The binding site on this target, an mRNA interferase from Bacteroidota, posed a problem of mixed chemistry. Its strands and loops presented tryptophan, methionine and isoleucine side chains next to lysines, arginines and polar backbone groups. The binder, a 122-residue nanobody, had to cover the nonpolar surface without leaving buried polar groups unpaired.

Target sequence (possibly one domain of the protein): MVKQYDVYWVDLNPTIGAEMQKIRPCVIVSPKELNIHLDTVIIIPITSAIHGYPYRVGCQLMDRDGEIATDQIRTIDKRRLKSRIATLTTDEIAKLQDILHQMFCE

Starting nanobody: QVQLQESGGGLVQAGGSLRLSCAASGTIRNIIIMGWYRQAPGKEREFVATIGNNGYTSYADSVKGRFTISRDNAKNTVYLQMNSLKPEDTAVYYCAVAVLSPYGFDDLDNYWGQGTQVTVSS

Predicted starting complex, target first:
């Protein structure tokens, strides 16, 4: 079961046949009701290259500082999900929800 | 410092089966993805199959239903069961792994085996 606010290793390679696929951590932001019924999920990539851009959200992942790159939100096929890493903390979720609200509803 | 050792290649008649194995050793911290690629003479290396830590598998269309990838996490070993082999499956098969980098998680470190020859005669 793919759950909202879980973080996965996700294959983001543009083409099949690359020598080794580009795999990056991404947080699932689509709600449970869509995740159950669709072949796709909505994700936001997380980077360890911290830039501090507006609307990006800080987090901790695998004992390292990370940045949730909200500006790179996208839909992907569930077949691109490779392995579950973690779930965001309640504080990280609250910050992300606030920023997404600012981006899309204000 | 990950070393990969492939085995199980060889010569087989069309319609036959082979099972490839690849054992990973060395400084193994976190192998996220294991997989198989192949390269036929005069062609580019192509994706065959991958398997993630949670058992999620991906296959090239040309091998779906005929090839099965599996892994044994305790042994850090990946397998490729190849059934209903065709002459066009003739290639050098390479094992590959993606490992968490010590410098961040934006790019995984990739390691490749030396390859094992699979020849399918008609």

All structures and binding outcomes reported here came from computational prediction, not from measurement. Numbering runs sequentially along each chain and follows no antibody scheme. Mutations were made in the binder, each on the running best, and were kept only if they improved on it.

In the D109E variant, the binder's predicted hold on the target was essentially unchanged. Neither acid made a steady contact from this CDR3 position, so the extra methylene probably had nothing to engage. A backbone hydrogen bond from binder P102 to target R64 disappeared at no evident cost.

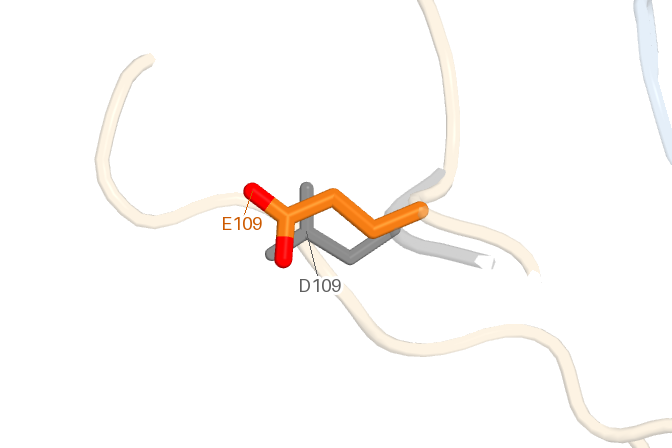
D109E, with the old side chain in gray and the new one in orange; target residues, blue in the close-ups, are too distant to be drawn here. Here and below, any dashes link polar atoms that lie close in one sampled model; the discussion ignores those that don't recur across predictions.

A98G, in CDR3, was a neutral mutation for predicted binding. Alanine had rested against target M20, which glycine only grazed, while binder Y37 gained a contact with target A18. The methyl group appeared to contribute little.

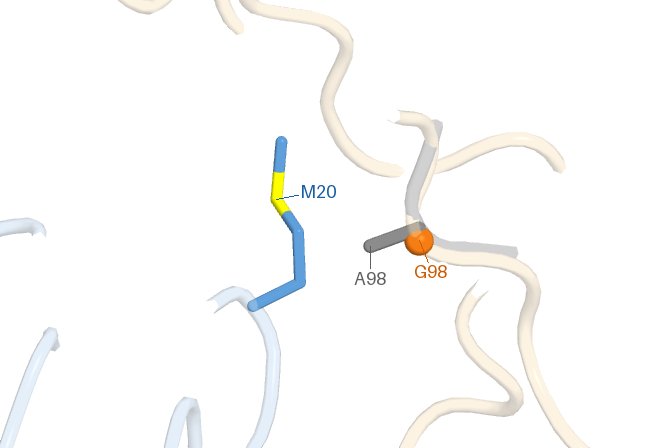
A98G beside target M20.

In comparison to the running best, the binder carrying I32V+Y56S showed a gain in predicted affinity. In CDR1, valine kept the contact that isoleucine had made with target W9. In CDR2, tyrosine had lain against target K82 and hydrogen-bonded to the K78 backbone, whereas serine sat against target S83 and R84 and bonded to the R84 backbone.

Nearby, binder F47 gained a backbone-to-backbone hydrogen bond with target G17 and a contact with K82. Binder I33 traded K82 for W9, and binder L100 lost W9. The smaller residues may have let the nanobody settle differently, but neither could be credited alone. Both were carried forward.

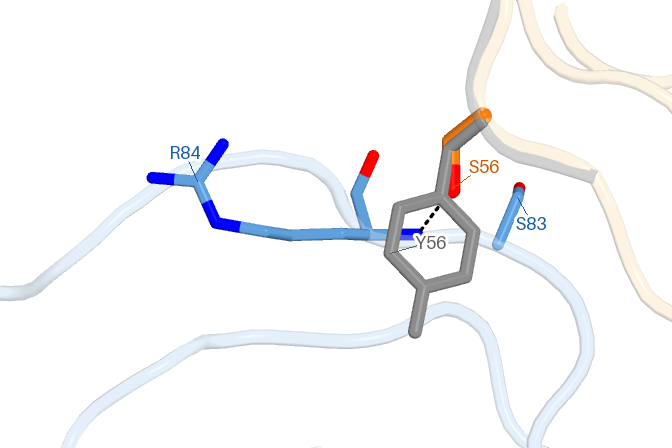
Y56S with target S83 and R84, the old binder laid onto the new pose.

With F105K, the modelled hold on the target was far weaker. This CDR3 phenylalanine had nestled among target P25, I46, T47, S48, L61, M62 and R64, with a backbone hydrogen bond to S48. The lysine variant could not be placed reliably on the target. A charged, flexible side chain was probably a poor substitute for a ring in this largely nonpolar pocket.

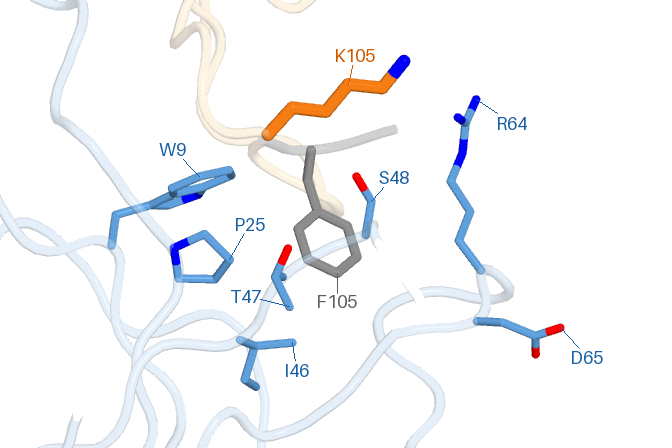
F105K among target W9, P25, I46, T47, S48, R64 and D65.

F105T+N110E amounted to a severe downgrade to predicted binding. It removed the same ring and placed a charge where binder N110, also in CDR3, had touched target M20. No dependable binding geometry emerged. Threonine was probably too small to fill the pocket, which would agree with the lysine result, although the glutamate may have shared the blame.

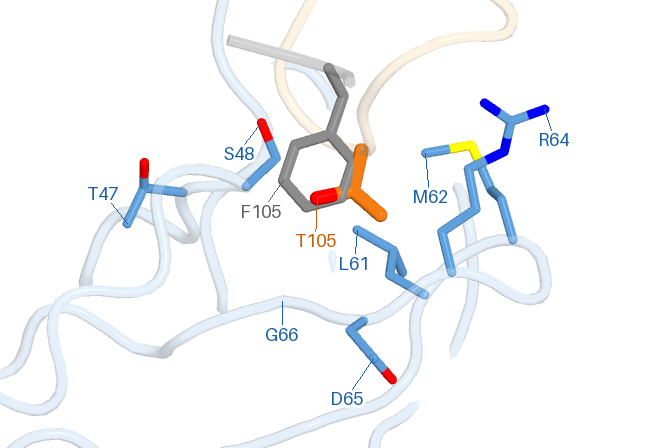
F105T among target T47, S48, L61, M62, R64, D65 and G66.

Relative to the running best, L100M brought no appreciable change in computed affinity. The CDR3 leucine had leaned on target R64, and methionine lay against M62 instead. Binder D106 gained a backbone hydrogen bond to target S48, while binder S101 lost one to R64. The two similarly sized nonpolar residues seemed interchangeable here.

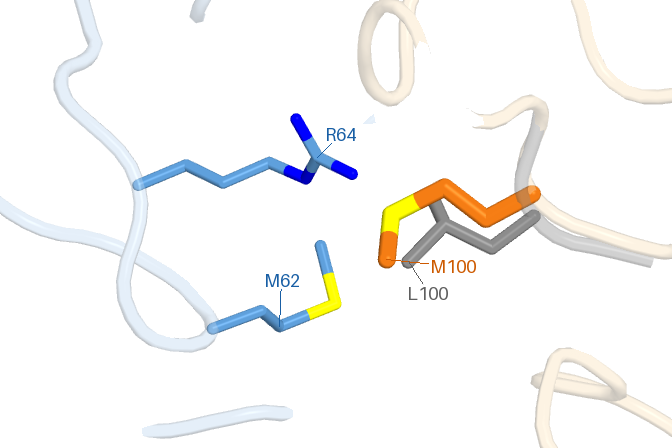
L100M with target M62 and R64.

In the L108F variant, the predicted grip on the target was much weaker. Leucine had fitted against target W9 and I23 from CDR3, but with phenylalanine the position of the binder became uncertain. Since both residues are hydrophobic, the likelier cause was shape: the broad, rigid ring may not have fitted the available space.

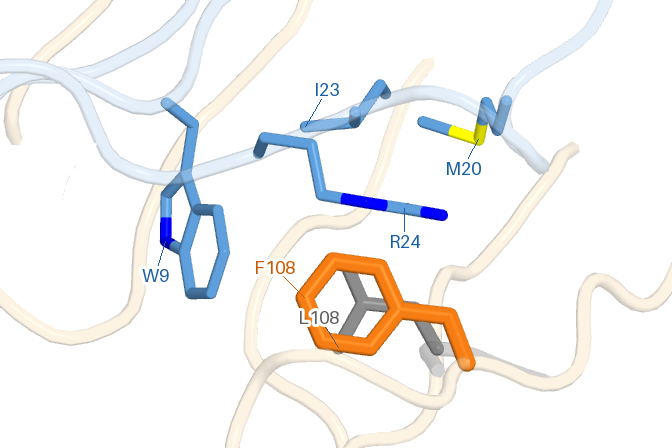
L108F with target W9, M20, I23 and R24.

S56A was a downgrade to modelled binding. The CDR2 alanine still touched target S83 but lost both the contact with R84 and the hydrogen bond to its backbone. Binder I33 and F47 also lost contacts with target I23 and G17, respectively, although binder N110 gained a hydrogen bond to the target Q21 backbone. The result suggested that serine offered a well-placed hydroxyl as well as small size.

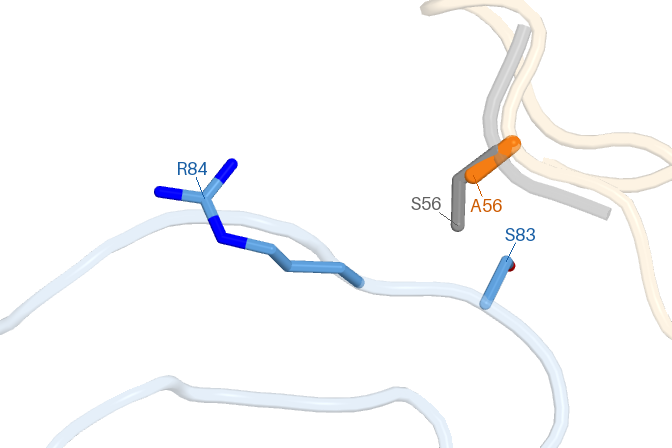
S56A with target S83 and R84.

Compared with the running best, the binder carrying G52R showed a large loss of predicted affinity. This CDR2 glycine had just brushed target S83, and the arginine variant yielded no trustworthy complex. A long cationic side chain probably lacked room against this strand and may also have been repelled by target K82 and R84.

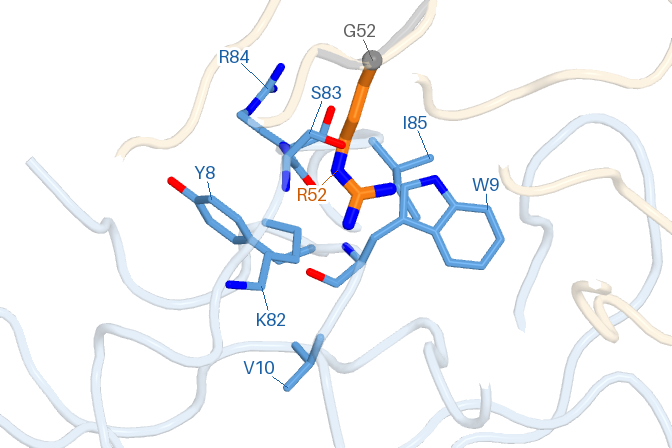
G52R with target Y8, W9, V10, K82, S83, R84 and I85, the variant laid onto the earlier design's pose.

With N110S, the computed hold on the target stayed about the same. Serine touched target M20 from CDR3 just as asparagine had, so the amide appeared dispensable.

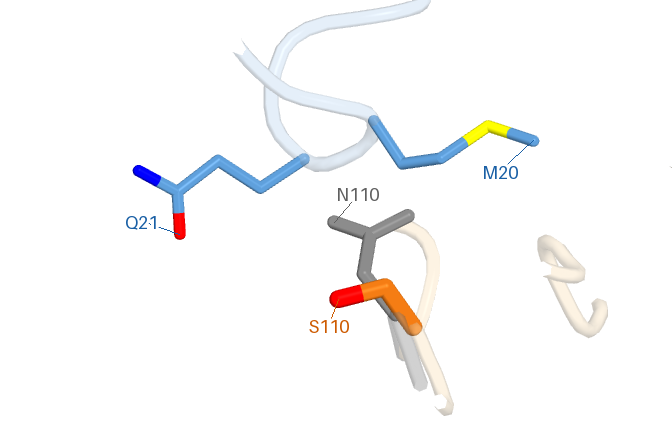
N110S with target M20 and Q21.

G104L was a major downgrade to predicted binding. The CDR3 glycine had made only glancing contact with target S48 and R64, and leucine pressed against S48. Binder L100 and F105 gained contacts with target M62 and G66, respectively, but binder D106 lost its hydrogen bond to the target A49 backbone. These changes did not fully explain so large a loss. Glycine may have permitted a loop conformation that seated the neighboring F105 and D106.

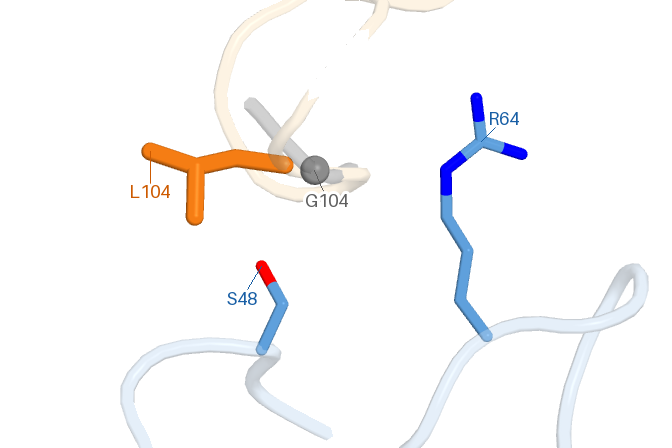
G104L with target S48 and R64.

Against the running best, I33L produced a gain in expected affinity. The CDR1 isoleucine had touched target W9, M20 and I23, and leucine retained W9 and I23. Binder G52 and S56 both gained backbone hydrogen bonds to target S83, while binder P102 lost its bond to R64. Moving the side-chain branch away from the backbone may have let CDR2 align better with the target strand. The mutation was carried forward.

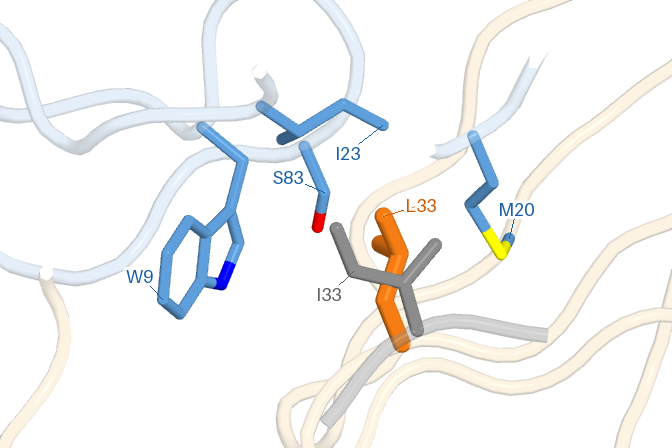
I33L with target W9, M20, I23 and S83.

In the V32F+S101A variant, the binder's predicted hold was far weaker. The CDR1 phenylalanine reached target I23 in addition to W9. In CDR3, alanine formed a backbone hydrogen bond to target R64, which serine had only skimmed, and binder L100, P102 and D106 also gained interactions.

However, binder T50 lost its hydrogen bond to the target K82 backbone, and binder G52 and S56 lost their backbone bonds to S83. The ring may have levered CDR2 away from that strand, but the effects of the two mutations were not separated.

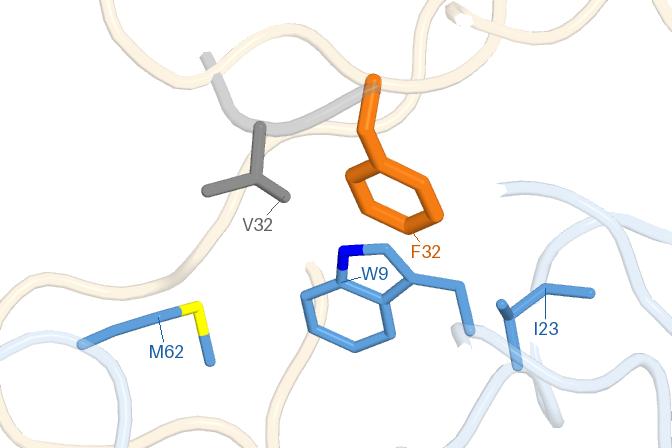
V32F with target W9, I23 and M62.

T50I was an upgrade to predicted binding. The CDR2 threonine had hydrogen-bonded to the target K82 backbone, whereas isoleucine lay against M20 and K82. Binder P102 regained its backbone bond to target R64, and binder D106 gained a contact with S48. Covering the methionine and the hydrocarbon portion of the lysine plausibly outweighed the lost hydrogen bond. The mutation joined the running best.

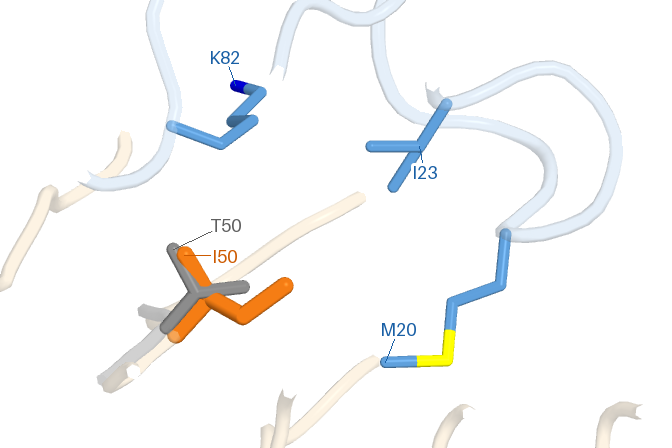
T50I with target M20, I23 and K82.

In comparison to the running best, the binder carrying D107Q showed no real change in modelled affinity. Neither residue made a lasting target contact from this CDR3 position, which suggested that the negative charge was not needed.

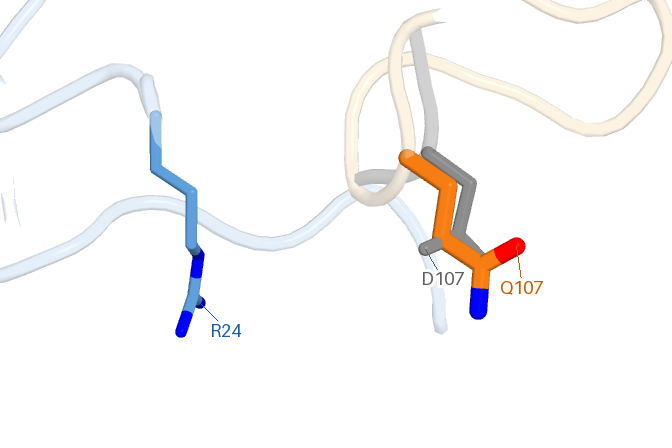
D107Q near target R24.

In the D107E variant, the predicted hold was essentially unchanged. The longer acid found no steady partner either. Binder I50 and A98 lost their contacts with target M20 without a clear penalty, a reason for caution in attributing the benefit of I50 to M20 alone.

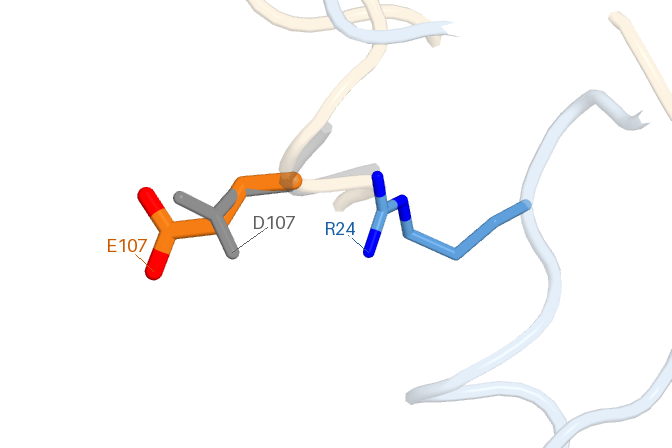
D107E near target R24.

The best design overall carried I32V+I33L+T50I+Y56S. It was predicted to bind far better than the starting nanobody, and its interface was modelled with confidence.

Final nanobody: QVQLQESGGGLVQAGGSLRLSCAASGTIRNIVLMGWYRQAPGKEREFVAIIGNNGSTSYADSVKGRFTISRDNAKNTVYLQMNSLKPEDTAVYYCAVAVLSPYGFDDLDNYWGQGTQVTVSS

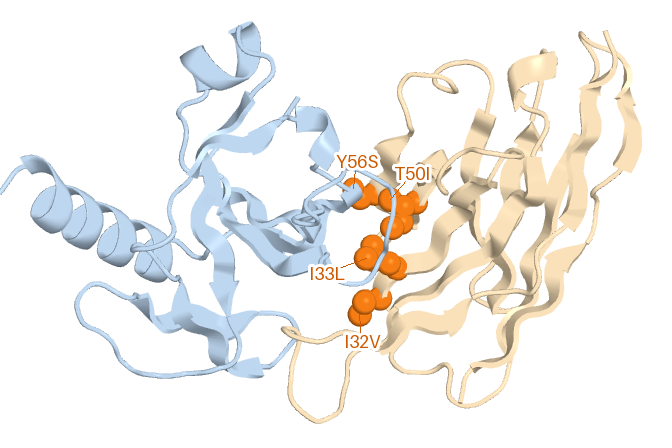
The whole final complex, with the target in pale blue, the binder in pale orange and the side chains that differ from the start as orange spheres.

Overall, the predictions favored a binder that filled the target pocket around P25, I46, L61 and M62 with phenylalanine at position 105. This ring was flanked by G104 and by D106, which hydrogen-bonded to target T47, S48 and A49. Target W9 and I23 were best served by moderate aliphatic side chains, with binder V32, L33 and L108 on W9 and L33 also on I23. Along the target strand from K82 to R84, the models preferred isoleucine at binder position 50, glycine at 52 and serine at 56. The framework contributed as well, through Y37 and F47 on the target G17–M20 loop and a salt bridge from R45 to target E19, although these residues were not varied.

The predictions argued against lysine or threonine at binder position 105 and phenylalanine at 32, with threonine and phenylalanine tested only alongside other mutations. They also disfavored added bulk at 52, 104 and 108 and removal of the hydroxyl at 56. Conservative changes at 98, 100, 107, 109 and 110 made little predicted difference. Shape complementarity and preserved hydrogen bonds to the target backbone appeared to matter more than simply adding contacts.